The target is a DNA-binding transcriptional regulator of the MltR family, from Bradyrhizobium.

Target sequence: MSKKSFLERWAKFRDEIWETDPHYRGFMATLTELNETDRGVALVATSFLDTLMGDTIAAFLVENSSAEKLLAGFNAPLGSLSTRIAACRALGLITDEEAKQSESFRKVRNEFAHRIEVTFENGKVKDLCNNLSVPESVKDANARAKFAKASMLLLSAC

Starting minibinder sequence: PDVEFAEALRDKLEDLVEEGKDGMPEDIKEKLEEARDALEFAKSVDDELHEEIVIDVTAILINLRRRFREWRRKNR

The predicted pose of the binder on its target:
């Protein structure tokens, strides 16, 4: 198959899938976009992690209104990232290391959510990112790159 | 994301699909084959096109995993 012919087939297939769930493409593009702000990366990655952890718990639960009420709505017991991390770990859906990584992500998000002038190079955020468990290939990368790689590893766990 | 990450995700999902073969929506298998073809093609191209395909395939694989999990939950 020619390079051009494959690309045309691929584009049609991709567009068909994106019509049903465009958030995943947008999230992935944001994580890899060099021009995206540090705050944008931190908030979008954490929001996607929250969503995927909720989906992971939902897949574990039976499908009924009681399960839905645990995950969504006012004061839902498993409606926040912190409670979802705890539930995923308690149910054995993620490892201790993945739970620790997810908590670091939550802390990074909190810094960006509560402070006006924050980047991945600022004190606490930089320390959190430098302590993330990342592959050897990015061990010497900057804090933003470590955060982005660690988020992809967590997405694969959920 | 890189090709190795996307291939690991694809392999894990393919294993899950083989376990749940009976009654599974056949289009998930077809979409996994398209993702496989795209990753092989990405290995033959460079630069921005390589990165674009890998990003798109990774997102598609995460979406397919969610659809598979929803199907499995409904068929308990």
């Amino acid at each position: 198959m020619s390079k051009k012919s494959f690309l045309e087939r691929w584009a049609k297939f991709r567009d068909e899938i994106w019509e049903t769930d465009p958030h995943y493409r947008g999230f992935m593009a944001t994580l890899t976009e060099l021009n995206e702000t540090d705050r944008g990366v931190a908030l979008v990655a954490t929001s996607f992690l929250d969503t995927l952890m909720g989906d992971t718990i939902a897949a574990f639960l039976v499908e009924n209104s009681s399960a839905e009420k645990l995950l969504a709505g006012f004061n839902a017991p498993l409606g926040s990232l912190s409670t979802r991390i705890a539930a995923c770990r308690a149910l054995g859906l993620i490892t201790d290391e993945e739970a620790k990584q997810s908590e670091s992500f939550r802390k990074v998000r909190n810094e960006f959510a509560h402070r006006i002038e924050v980047t991945f190079e600022n004190g606490k955020v930089k320390d959190l990112c430098n302590n993330l468990s990342v592959p050897e290939s990015v061990k010497d990368a900057n804090a933003r790159a470590k955060f982005a790689k660690a988020s992809m590893l967590l997405l694969s766990a959920c | 994301p890189d090709v190795e990450f996307a291939e690991a995700l694809r392999d894990k999902l393919e294993d899950l699909v083989e376990e749940g073969k009976d009654g599974m929506p056949e289009d998930i298998k077809e979409k996994l084959e398209e993702a496989r073809d795209a990753l092989e093609f990405a290995k033959s191209v460079d630069d921005e096109l390589h990165e674009e395909i890998v990003i798109d395939v990774t997102a598609i694989l995460i979406n397919l995993r969610r659809r598979f999990r929803e199907w499995r939950r409904k068929n308990r």

Every structure and every change in binding described here comes from computation, not from measurement.

In helix 2 of the binder, D37 forms a salt bridge with the target's R9. What does the mutation D37E do to the starting design?

Predicted affinity rises, and this variant becomes the parent, the design on which further mutations are built and judged. E37 keeps the bridge, and the binder's I62 gains contact with the target's F48, although a salt bridge to the target's R25 is lost. The longer side chain may suit this spot better while carrying the same charge.

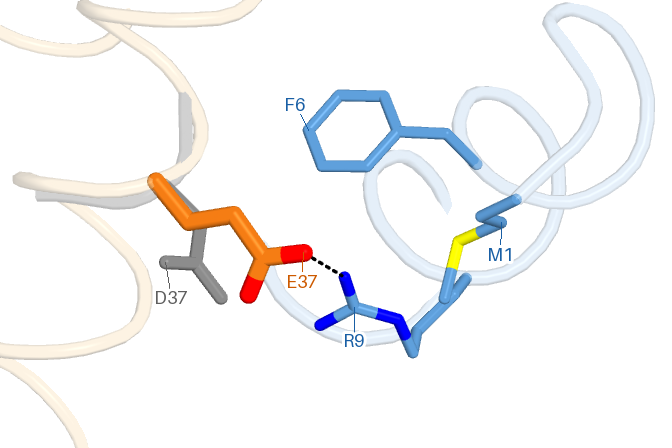
D37E beside the target's F6 and R9, with the old side chain gray, the new one orange and target residues blue. The close-ups each come from a single predicted structure, whose polar contacts are dashed; the text follows the consensus of the predictions, so the two can differ.

N63, in binder helix 3, hydrogen-bonds to the target's D21 and lies against its Y24. How does N63L fare?

Predicted affinity holds about level, so the parent stays. Leucine touches both residues but cannot form the hydrogen bond. Added nonpolar contact may roughly repay that loss.

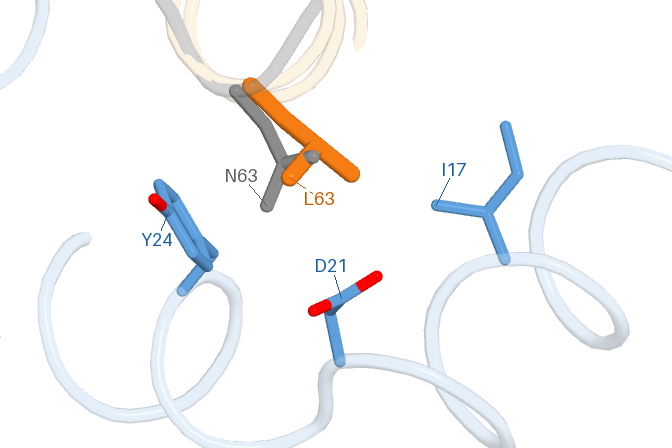
N63L near the target's I17, D21 and Y24, with the old binder laid onto the new pose.

Near the end of helix 3, the binder's R73 rests against the target's E63. What follows from R73Q?

Predicted affinity falls sharply, and the mutation is dropped. Glutamine only grazes the target's F60, while the binder's I62 loses the target's F48 and L52, and its R69 loses a hydrogen bond to T56. Arginine's reach and positive charge, next to an acidic residue, probably help seat this end of the helix.

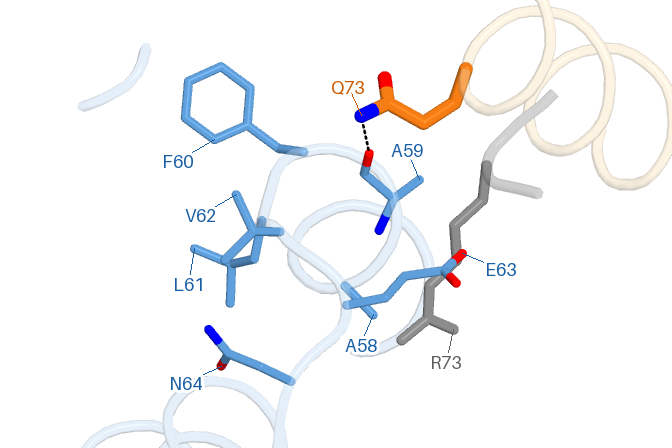
R73Q alongside the target's stretch from A58 to N64.

P1, in the binder's opening loop, touches the target's M28, T32 and M152. What is the effect of P1I?

The result is a large fall in predicted affinity, so proline stays. Isoleucine keeps only M152, and the binder's T58 and I62 lose hydrophobic contacts. Proline's compact ring may fit here in a way that a branched side chain cannot.

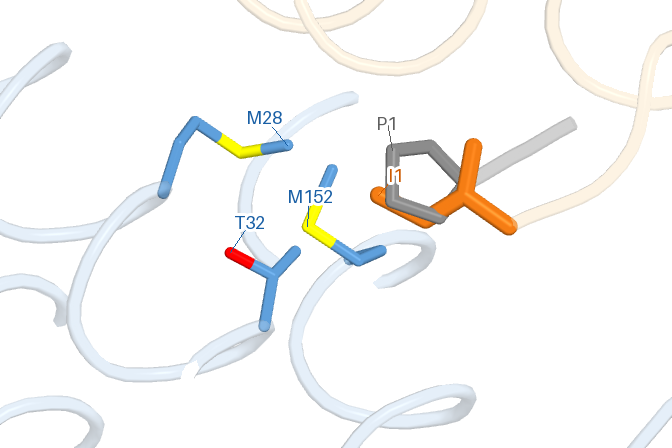
P1I with the target's M28, T32 and M152.

The binder's R67, in helix 3, donates a hydrogen bond to the target's T20. What happens with R67M?

Predicted affinity rises, making this variant the parent. Methionine merely brushes T20, and the binder's N63 loses its hydrogen bond to the target's D21. The contacts do not explain the gain, though they suggest that the bond to T20 is dispensable.

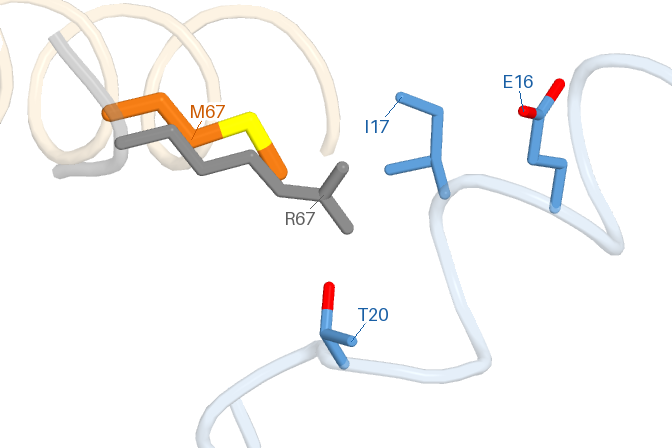
R67M near the target's E16, I17 and T20.

D56, in binder helix 3, makes a salt bridge with the target's R14 and touches its W18. How does D56E compare with the parent?

Predicted affinity falls, and aspartate is retained. Glutamate keeps the bridge but leaves W18, hydrogen-bonding to the target's W10 and touching its M28. Contacts shift for the binder's T58, A59, I60 and I62, so the extra length may disturb how the middle of the helix sits.

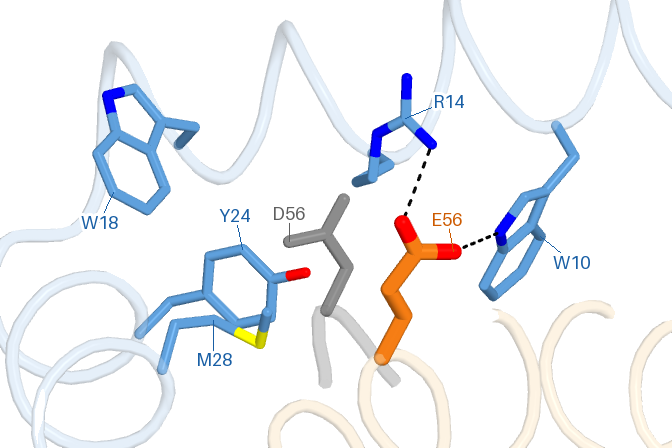
D56E among the target's W10, R14, W18, Y24 and M28.

In the present parent, the binder's N63 lies against the target's Y24 with no hydrogen bond to D21. What does N63L do in this setting?

Predicted affinity rises sharply, and the variant takes over as parent. Leucine contacts D21 and Y24, while in binder helix 1, E4 gains a hydrogen bond to the backbone of the target's S137 and A8 meets its L153. The earlier, neutral N63L lacked R67M. With asparagine's hydrogen bond already gone, leucine plausibly adds nonpolar contact at little cost.

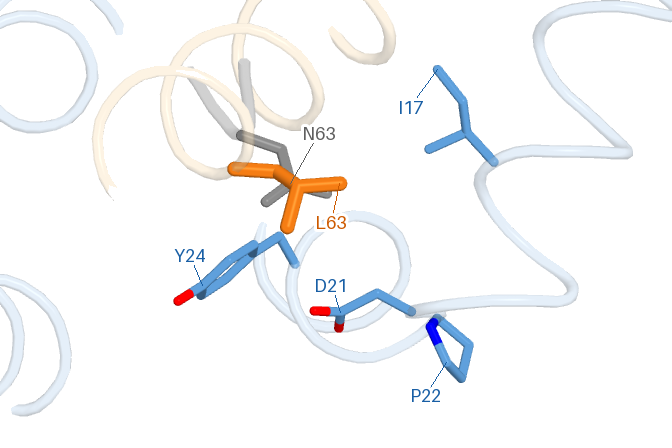
N63L beside the target's I17, D21, P22 and Y24.

Early in helix 3, the binder's L49 sits against the target's L7. What comes of L49M?

Predicted affinity is essentially unchanged, and leucine remains. Methionine makes the same contact, suggesting that either hydrophobic side chain can cover L7.

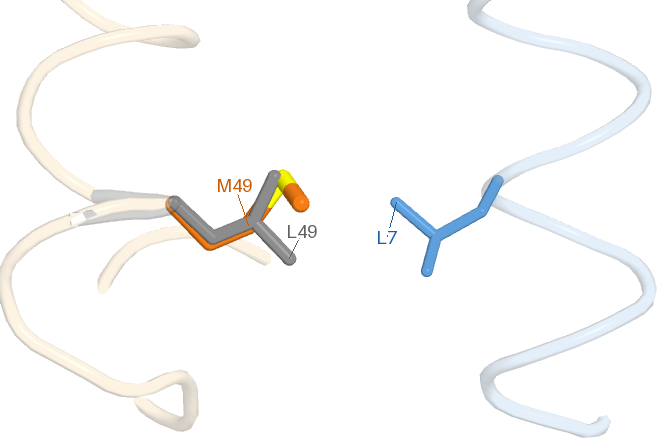
L49M next to the target's L7.

R66, in binder helix 3, touches the target's Y24 and D55 and hydrogen-bonds to its T56 and the backbones of L52 and C158. Where does R66E leave the design?

Predicted affinity hardly moves, and the parent is kept. Glutamate touches L52 and D55, loses the hydrogen bonds and puts a negative charge near that of D55. The contacts do not explain this tolerance, and they show that a well-connected residue need not be essential.

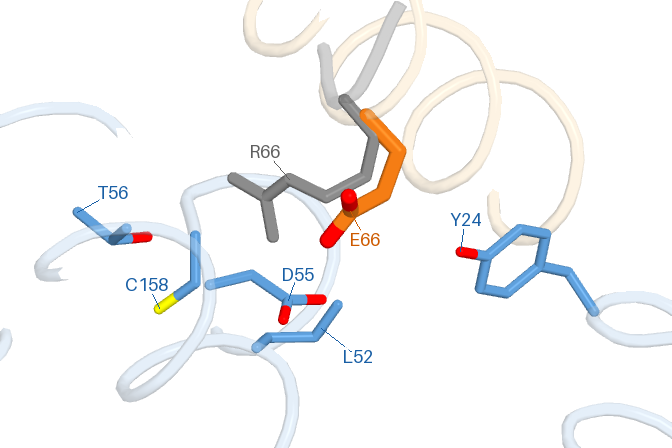
R66E with the target's Y24, L52, D55, T56 and C158.

The binder's I55, in helix 3, nestles against the target's M28 and T32. What does I55M bring?

A steep fall in predicted affinity rules it out. Methionine keeps M28 but trades T32 for the target's A29, and the binder's D2 and E4 lose their hydrogen bonds to the target's S137. The shorter, branched isoleucine may set a spacing that also keeps the binder's N-terminus in place.

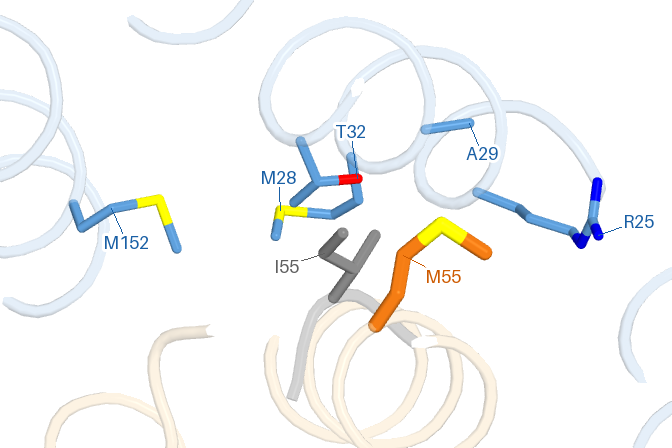
I55M among the target's R25, M28, A29, T32 and M152.

E4, in binder helix 1, touches the target's S137 and hydrogen-bonds to its backbone. How does E4D turn out?

Predicted affinity stays much the same, so E4 is kept. Aspartate preserves both interactions, and a salt bridge appears between the binder's K12 and the target's E98 without clear benefit. Either acid seems able to reach S137.

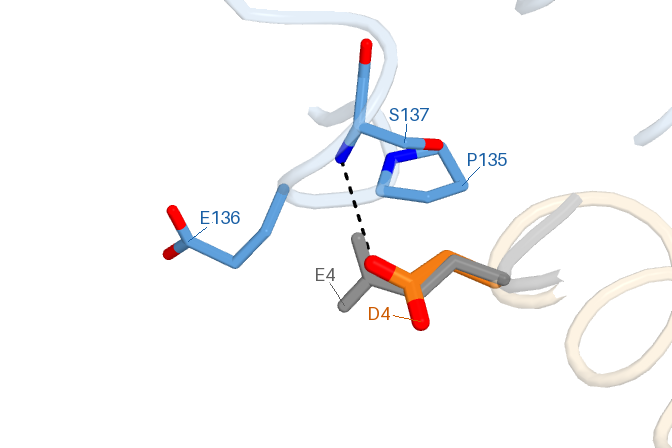
E4D beside the target's P135, E136 and S137.

In helix 3, the binder's V54 contacts the target's M152. What is the result of V54I?

There is no clear change in predicted affinity, and valine stays. Isoleucine only skims M152, while the binder's F5 and D56 pick up the target's P135 and W18, respectively. These small shifts may cancel.

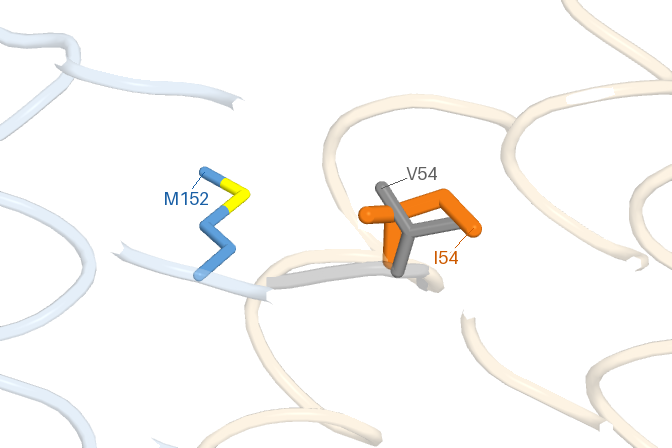
V54I next to the target's M152.

E37, in binder helix 2, still forms its salt bridge with the target's R9. What happens with E37M?

Predicted affinity is about even with the parent's, and glutamate remains. Methionine gives up the bridge and leans on the target's F6. Nonpolar contact apparently can stand in for the charge pair, so length may matter more than charge here.

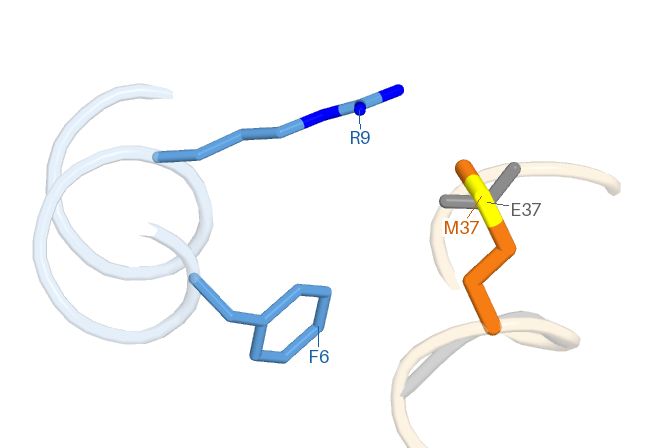
E37M with the target's F6 and R9.

In the opening loop, the binder's D2 hydrogen-bonds to the target's S137. How does D2Q fare?

Predicted affinity falls a long way, and the variant is set aside. Glutamine loses that bond and makes only faint contact with the target's K149. The binder's E4 also loses its hydrogen bond to S137, and its A8 and K12 leave the target's L153. The short, charged aspartate probably anchors the start of helix 1.

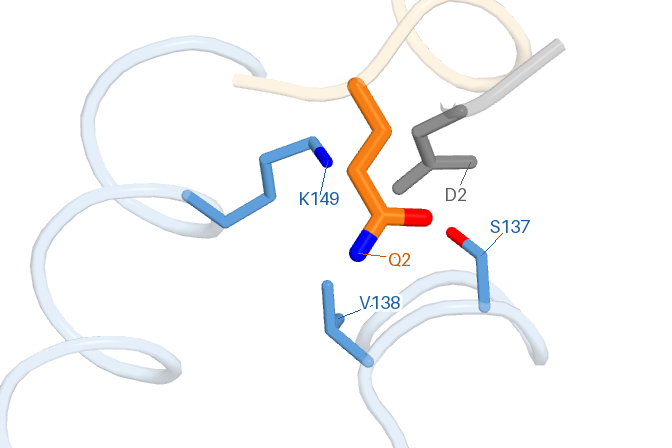
D2Q near the target's S137, V138 and K149.

D11, in binder helix 1, has no lasting contact with the target. What does D11E do?

Predicted affinity remains level, as does the choice of parent. Glutamate finds no steady partner either, which probably explains why the swap matters little.

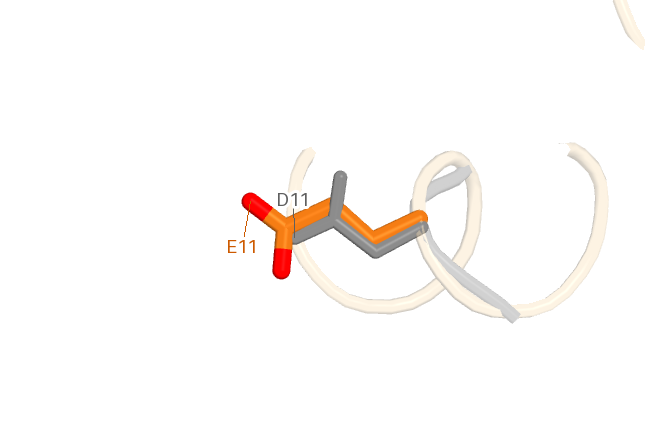
D11E, with no target residue close enough to be drawn.

The binder's A35, in helix 2, lightly brushes the target's W10. What is the effect of A35S?

Little changes in predicted affinity, and alanine is retained. Serine grazes the target's W10 and F13, and its hydroxyl appears to add nothing useful beside these aromatic rings.

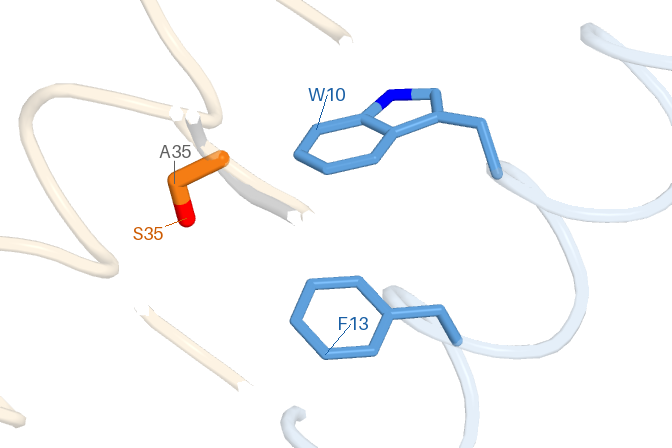
A35S near the target's W10 and F13.

The best design overall carries D37E, R67M and N63L. Its predicted affinity is far above that of the starting design, and its interface is modelled with confidence.

Final sequence: PDVEFAEALRDKLEDLVEEGKDGMPEDIKEKLEEAREALEFAKSVDDELHEEIVIDVTAILILLRRMFREWRRKNR

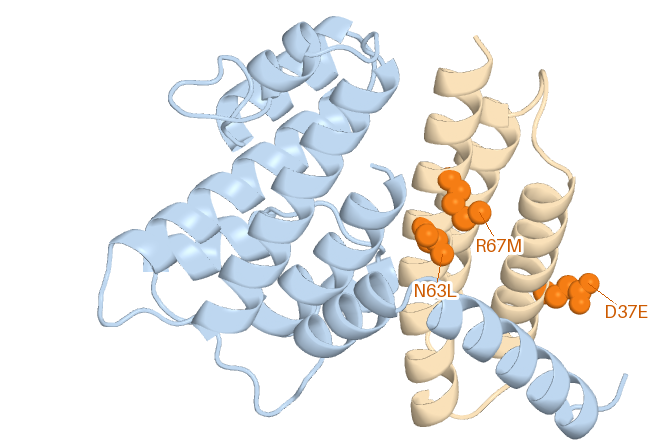
The whole final complex, with the target pale blue, the binder pale orange and the side chains that differ from the start as orange spheres.

The predictions favor a binder that lays helix 3 along the target's hydrophobic surface, with I55 on M28 and T32, I60 on W10, I17 and W18, and I62 on Y24, F48 and L52. The binder's F41 covers the target's F6 and L7, and its F5 covers M152 and L153. Of these binder positions, only 55 is tested, and it prefers branched isoleucine to methionine. Leucine at binder position 63, against the target's Y24, is favored once methionine occupies 67.

Elsewhere, the models favor proline at binder position 1, aspartate at 2 for the target's S137, a short acid at 56 for its R14, and arginine at 73 near its E63. Position 37 does better with glutamate than aspartate and also accepts methionine, while 4, 11, 35, 49, 54 and 66 tolerate the replacements tried. The changes to avoid are a longer side chain at 55 or 56, isoleucine at 1, and neutral glutamine at 2 or 73, each of which lowers predicted affinity and disturbs contacts beyond the mutated residue.